# Designing a minibinder against a ThiS family protein

The target is a ThiS family protein from Micrococcales.

Target sequence: MTEKTTADVRFFAGAAHAFGTSEQRVEFEGTTLGDLLEALRSGAISEAGPDAGEVLGRCSFLVNAVSENDPKARLVASEGGTIRVDVLPPFAGG

Starting binder: QSAAEVIRELQSAIKRAKALLRSEDIDDGLREIVEAIIRDAERLIEILRANPGAFSPEFQQFVRHLQRQPRFVLRAVRLQLASSQSQ

Modelled complex:
Amino acid sequence: MTEKTTADVRFFAGAAHAFGTSEQRVEFEGTTLGDLLEALRSGAISEAGPDAGEVLGRCSFLVNAVSENDPKARLVASEGGTIRVDVLPPFAGG
Amino acid sequence: QSAAEVIRELQSAIKRAKALLRSEDIDDGLREIVEAIIRDAERLIEILRANPGAFSPEFQQFVRHLQRQPRFVLRAVRLQLASSQSQ
């Protein structure tokens, strides 16, 4: 599967810090959450810091406001024709 | 806990964070942290309005983390102001 997908990605809290931005439209090869995550690890966001991949590995995800953490899940556009992914880092103490 | 209750709690956190920006003369770094808290809380409200069932345990823990952030920021501002006044 070498299809290309575009997702509007938003990063919360420490994930935004790690990636150097709070939002980015990402075009990537593939159709699944795992394909998006691989693109994010592979430098799809030029401002990403050195810890971004490690932080990403600890995050949970919402796809079109629905919890989705299975990397094999296909990303499907919402009724409005967009794929929105919200990246939520874990809470790391008080 | 319902989506409506969580939205009210997030709105309260936003109100406190905005009040902090208005009532304190804080450095740019601390201001950026407060502004990020507001942005994140507003985005979470948007998510909950679009999907009131977006309540995973991880999501709820993140909401609570955001609600606690103004307290940590307020402490940092107080320390900064005390240091600044002594100069």
């Amino acid at each position: 599967m070498t299809e290309k997908t575009t997702a509007d990605v938003r990063f919360f809290a420490g994930a935004a810090h790690a990636f150097g931005t709070s939002e980015q439209r990402v075009e990537f090869e593939g159709t699944t959450l795992g394909d998006l995550l691989e693109a994010l690890r592979s430098g799809a966001i030029s401002e990403a810091g050195p810890d971004a991949g490690e932080v990403l590995g600890r995050c949970s995800f919402l796809v079109n406001a629905v919890s989705e953490n299975d990397p094999k899940a296909r990303l499907v556009a919402s009724e409005g024709g967009t794929i929105r992914v919200d990246v939520l880092p874990p809470f790391a103490g008080g | 806990q319902s989506a409506a209750e969580v939205i009210r709690e997030l709105q309260s956190a936003i109100k406190r964070a905005k009040a902090l920006l208005r009532s304190e003369d804080i450095d740019d770094g601390l201001r950026e942290i407060v502004e990020a808290i507001i942005r994140d809380a507003e985005r979470l409200i948007e998510i909950l309005r679009a999907n009131p069932g977006a309540f995973s345990p991880e999501f709820q823990q993140f909401v609570r983390h955001l609600q606690r952030q103004p307290r940590f920021v307020l402490r940092a501002v107080r320390l900064q102001l005390a240091s600044s006044q002594s100069q």

Every structure here is a computed model of the binder with its target, and every outcome is a prediction, not a measurement.

1. What happens when the binder takes on A50I and L66I? Predicted affinity rises, making this the best design so far. On helix 2, A50 has no lasting contact, whereas the larger isoleucine reaches the target's A65. Position 66, on helix 3, has no steady target partner before or after. The added nonpolar contact may explain the gain, though neither change is tested alone.

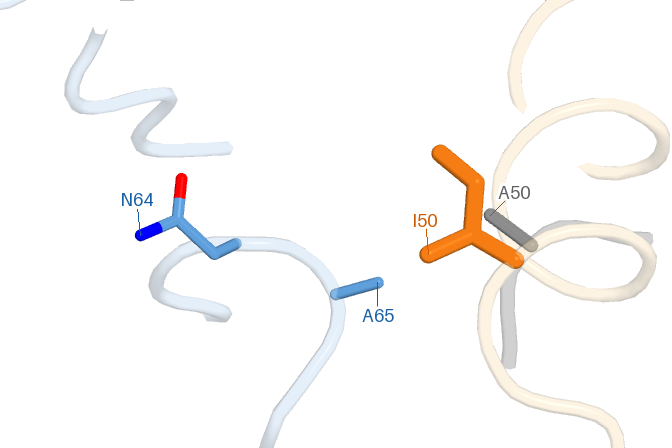
A50I beside the target's N64 and A65, with the old side chain gray, the new one orange and target residues blue. Here and below, any dashes link polar atoms that lie close in one sampled model; the text counts only contacts that most of the models share.

2. How does that design respond to R39Y and H65W? Its predicted affinity falls. Tyrosine keeps the contact with the target's S22 and adds a hydrogen bond to E23, while tryptophan, like histidine, rests against the target's F91. The cost may lie elsewhere: the binder's R43 and E46 lose their salt bridges to the target's E23 and R84, and its F62 leaves the target's P89.

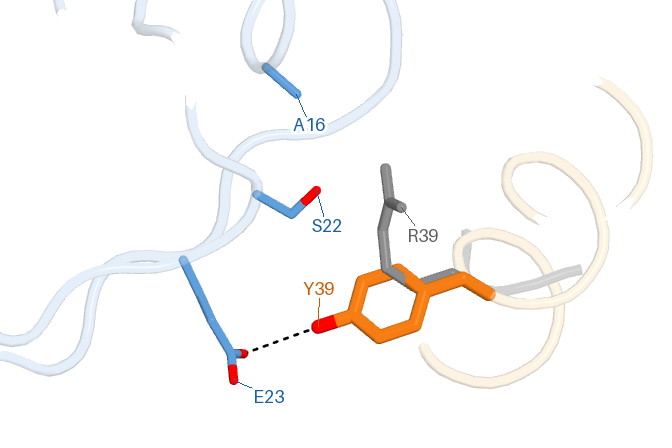
R39Y with the target's A16, S22 and E23.

3. What do D40V and F62M do? The variant scores far below the best design so far and cannot be placed reliably on the target. The binder's D40 normally hydrogen-bonds to the backbone of the target's A13, which valine's side chain cannot do. Methionine also replaces a ring nestled among the target's F12, A13, L88, P89 and F91. Either loss could matter.

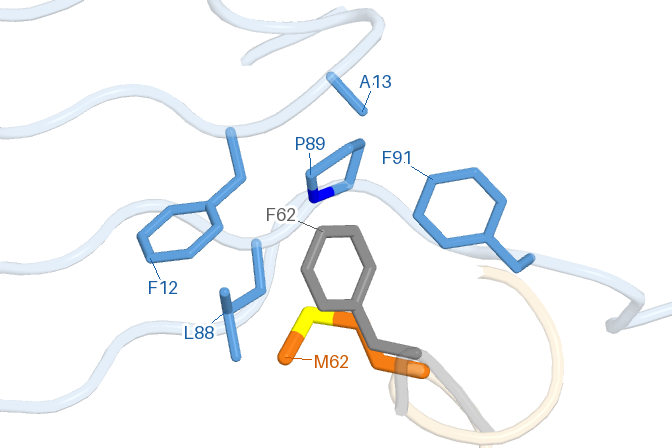
F62M laid onto the earlier pose, among the target's F12, A13, L88, P89 and F91.

4. What about a pair of tyrosines, D40Y and R43Y? Predicted affinity is much lower, and the modeled arrangement is uncertain. Both original residues touch the target's F12 and hydrogen-bond to its backbone, at A13 and S22 respectively. Bulky rings a helical turn apart may be unable to reproduce that fit.

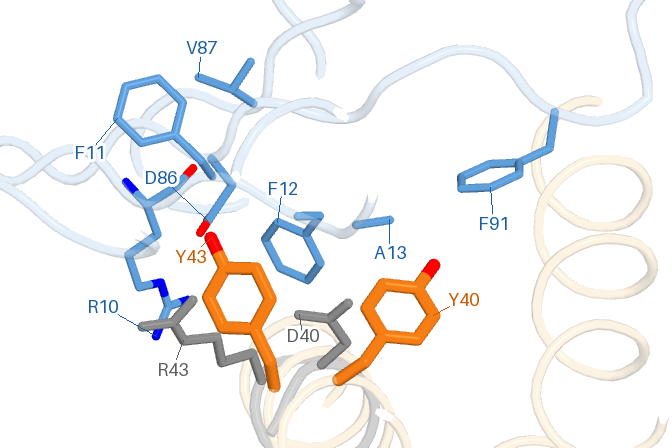
R43Y and D40Y overlaid on the earlier pose, near the target's R10, F11, F12 and A13.

5. Where do I47A and Q61L leave the design? Predicted affinity falls steeply, with no dependable model of the complex. The binder's I47 sits against L62, A65 and D86 of the target, while Q61 only grazes the target's F91. Shrinking the well-connected isoleucine seems the likelier cause, although the pairing leaves that unproven.

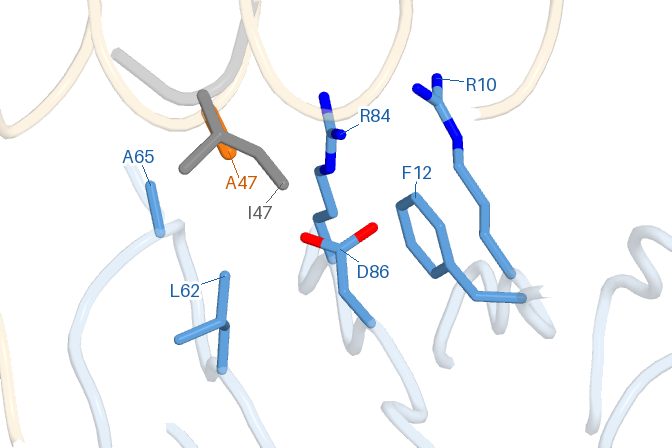
I47A with target residues including F12, L62, A65 and D86.

6. How do R39N and I47R fare? They score far below the best design so far, and no convincing placement emerges. Arginine puts a long, charged chain where isoleucine meets the target's nonpolar L62 and A65, plausibly a poor match despite the nearby D86. Shortening the binder's R39 may also disturb its contact with the target's S22.

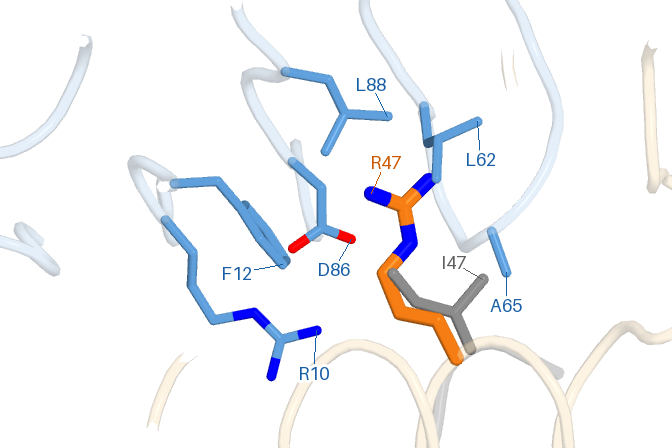
I47R superimposed on the earlier pose, near the target's L62, A65 and D86.

7. What follows from N51D and F62I? The pair is predicted to weaken binding greatly. In the binder's loop, N51 hydrogen-bonds to the backbone of the target's A65, but aspartate, lacking the amide donor, only brushes A65 and V66. Isoleucine at 62 retains the target's L88 and F91 but loses F12, A13 and P89. Both losses could contribute.

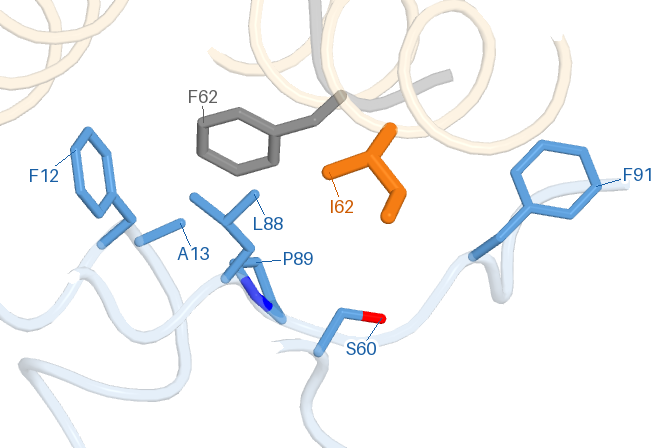
F62I amid the target's F12, A13, L88, P89 and F91.

8. What is the effect of R39L with R43I? Predicted affinity drops sharply, and the binder's position becomes unclear. The original R39 touches the target's S22, while R43 bonds to that residue's backbone and forms a salt bridge with the target's E23. Hydrocarbon side chains cannot supply those polar links, though the contacts do not establish why the drop is so large.

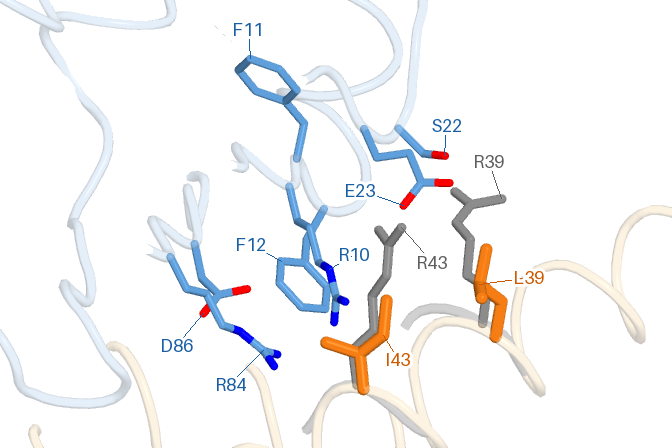
R43I and R39L near the target's R10, F12, S22 and E23.

9. How does the design take I47F and F62Y? Its predicted affinity is far lower, with no trustworthy bound arrangement. Both changes enlarge side chains already in close contact, I47 beside the target's L62 and A65, and F62 beside its F12 and L88. There may be too little room for the new ring or the added hydroxyl.

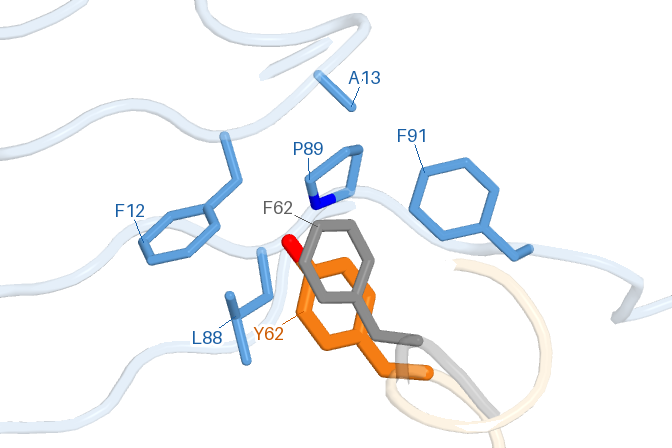
F62Y laid onto the earlier pose, with the target's F12, A13, L88, P89 and F91.

10. What comes of replacing two glutamates, through E46L and E58A? Predicted affinity falls. The binder's E46 forms salt bridges with the target's R10 and R84, whereas leucine finds no steady partner. Alanine at 58 keeps only a trace of glutamate's contact with the target's S60. A new hydrogen bond from the binder's R43 to the target's F11 backbone apparently does not compensate.

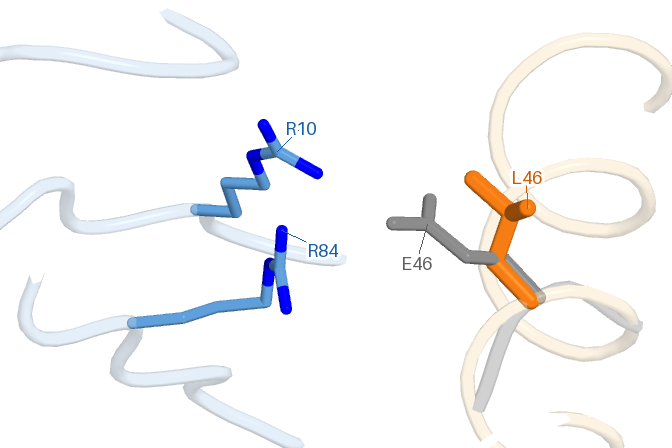
E46L with the target's R10 and R84.

11. And I47V together with Q61E? This variant scores below the best design so far. Valine, one carbon smaller, still meets the target's L62 and A65 but no longer reaches D86. Position 61 skims the target's F91 either way. The shorter reach at 47 is a plausible cause, though the new charge at 61 could also count.

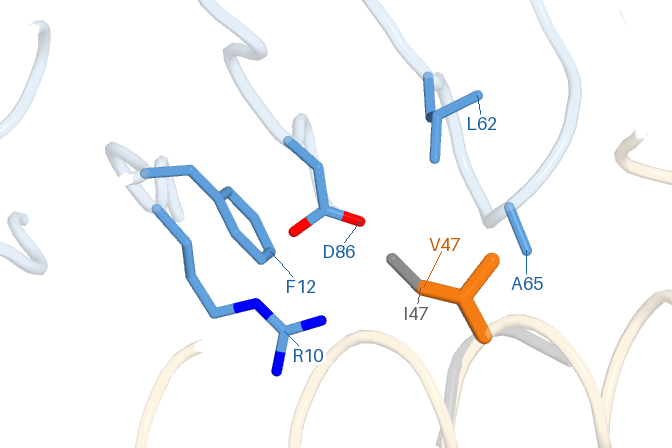
I47V beside the target's L62, A65 and D86.

12. What do R43L and E58Y bring? They are predicted to weaken binding. Leucine stays against the target's R10 and F12 but gives up arginine's bonds to S22 and E23. Tyrosine keeps the target's S60, reaches L88 and hydrogen-bonds to the backbone of L88 and P89. Losing a polar side chain at 43 may outweigh those additions.

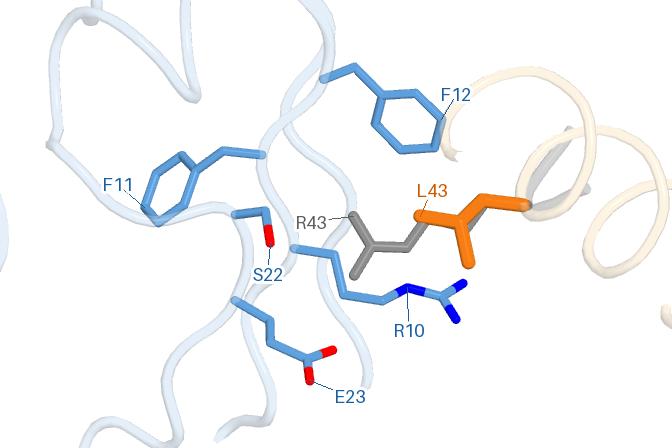
R43L with the target's R10, F11, F12, S22 and E23.

13. What if R39Y is paired with E46Y? Predicted affinity falls a long way, and the complex cannot be modeled with confidence. Tyrosine removes the negative charge that the binder's E46 offers the target's R10 and R84. That fits step 10, but R39Y, next to the target's S22, also accompanies a decline in step 2 and may share responsibility.

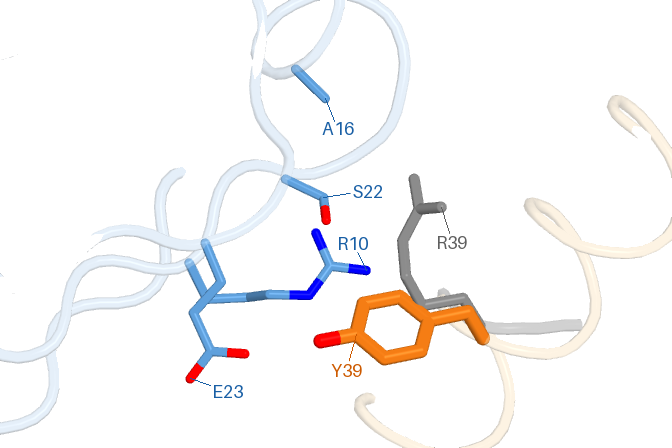
R39Y near the target's R10, A16, S22 and E23.

14. How do D40I and L44K turn out? The variant scores far below the best design so far, with its placement unresolved. Both original residues lean on the target's F12. Isoleucine cannot make aspartate's hydrogen bond to the target's A13 backbone, and lysine would put a charge beside the F12 ring, so both changes are plausibly costly.

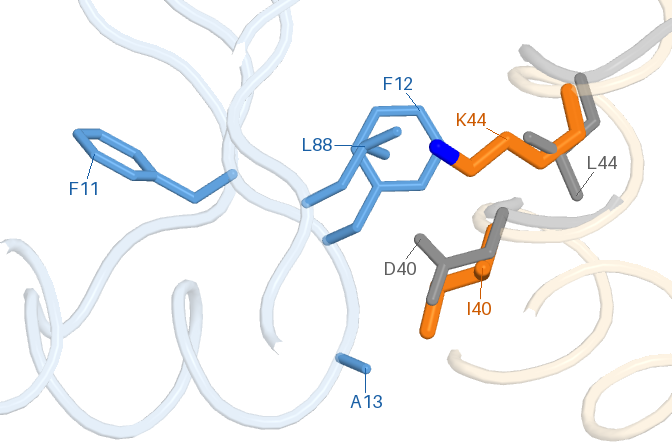
D40I and L44K overlaid on the earlier pose, with the target's F11, F12, A13 and L88.

15. What results from R43N and P70A? Predicted affinity is higher, and this becomes the best design so far. Arginine at 43 holds a positive charge near the target's R10, whereas neutral asparagine hydrogen-bonds to R10 and still touches F12. The binder's I47 now reaches F12 too, although the salt bridges to the target's E23 and R84 disappear. Relief of charge repulsion may explain the gain. Position 70 has no steady target contact either way, but replacing proline could stabilize helix 3, so credit cannot be assigned.

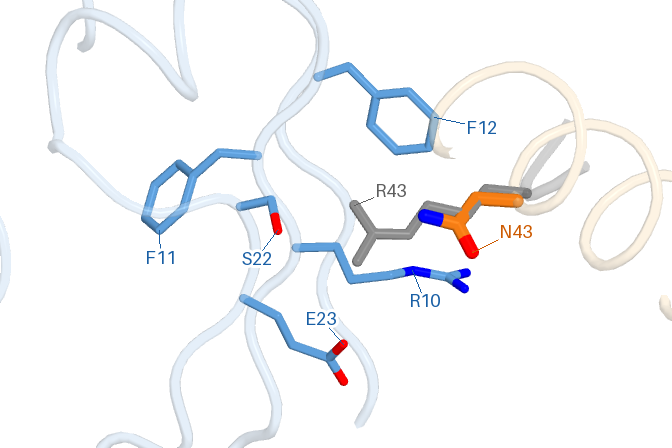
R43N with the target's R10, F11, F12, S22 and E23.

16. What happens when Q69M and S86H are added to that design? Predicted affinity is essentially unchanged, and neither is kept. Binder positions 69, on helix 3, and 86, in a loop, make no lasting target contact before or after, which fits the result.

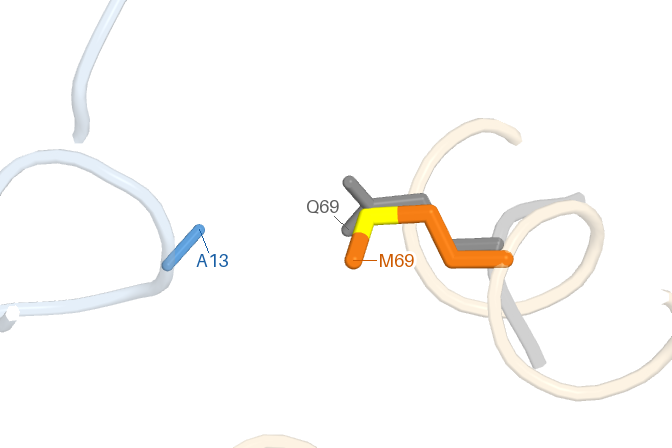
Q69M with the target's A13.

The overall best design comes from step 15. It carries A50I, L66I, R43N and P70A, and its predicted affinity is far higher than the starting binder's, with a confidently modeled interface.

Final binder: QSAAEVIRELQSAIKRAKALLRSEDIDDGLREIVEAIIRDAENLIEILRINPGAFSPEFQQFVRHIQRQARFVLRAVRLQLASSQSQ

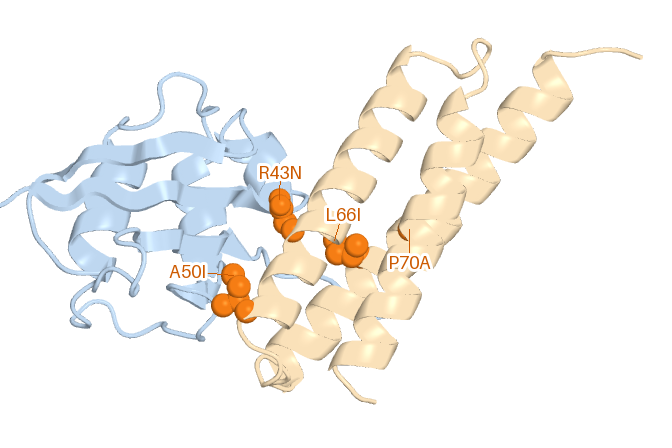
The final complex, with the target pale blue, the binder pale orange and side chains that differ from the start as orange spheres.

The predictions favor a closely fitted nonpolar center. The binder's L44, I47, F59 and F62 cover the target's F12, L62 and L88, while its I50 meets the target's A65, and its F62 and H65 meet F91. Isoleucine appears best suited to position 47 and phenylalanine to 62, since every variant replacing either scores lower.

Around that center, the models favor matched polar groups: aspartate at 40 for the target's A13 backbone, asparagine at 51 for its A65 backbone, arginine at 39 for its S22, and asparagine at 43 with glutamate at 46 for its R10. They argue against positive charge at 44 or 47, resizing 47 or 62, and nonpolar or aromatic replacements at 39, 40, 43 and 46. Because all the changes come in pairs, each single-position preference remains an inference.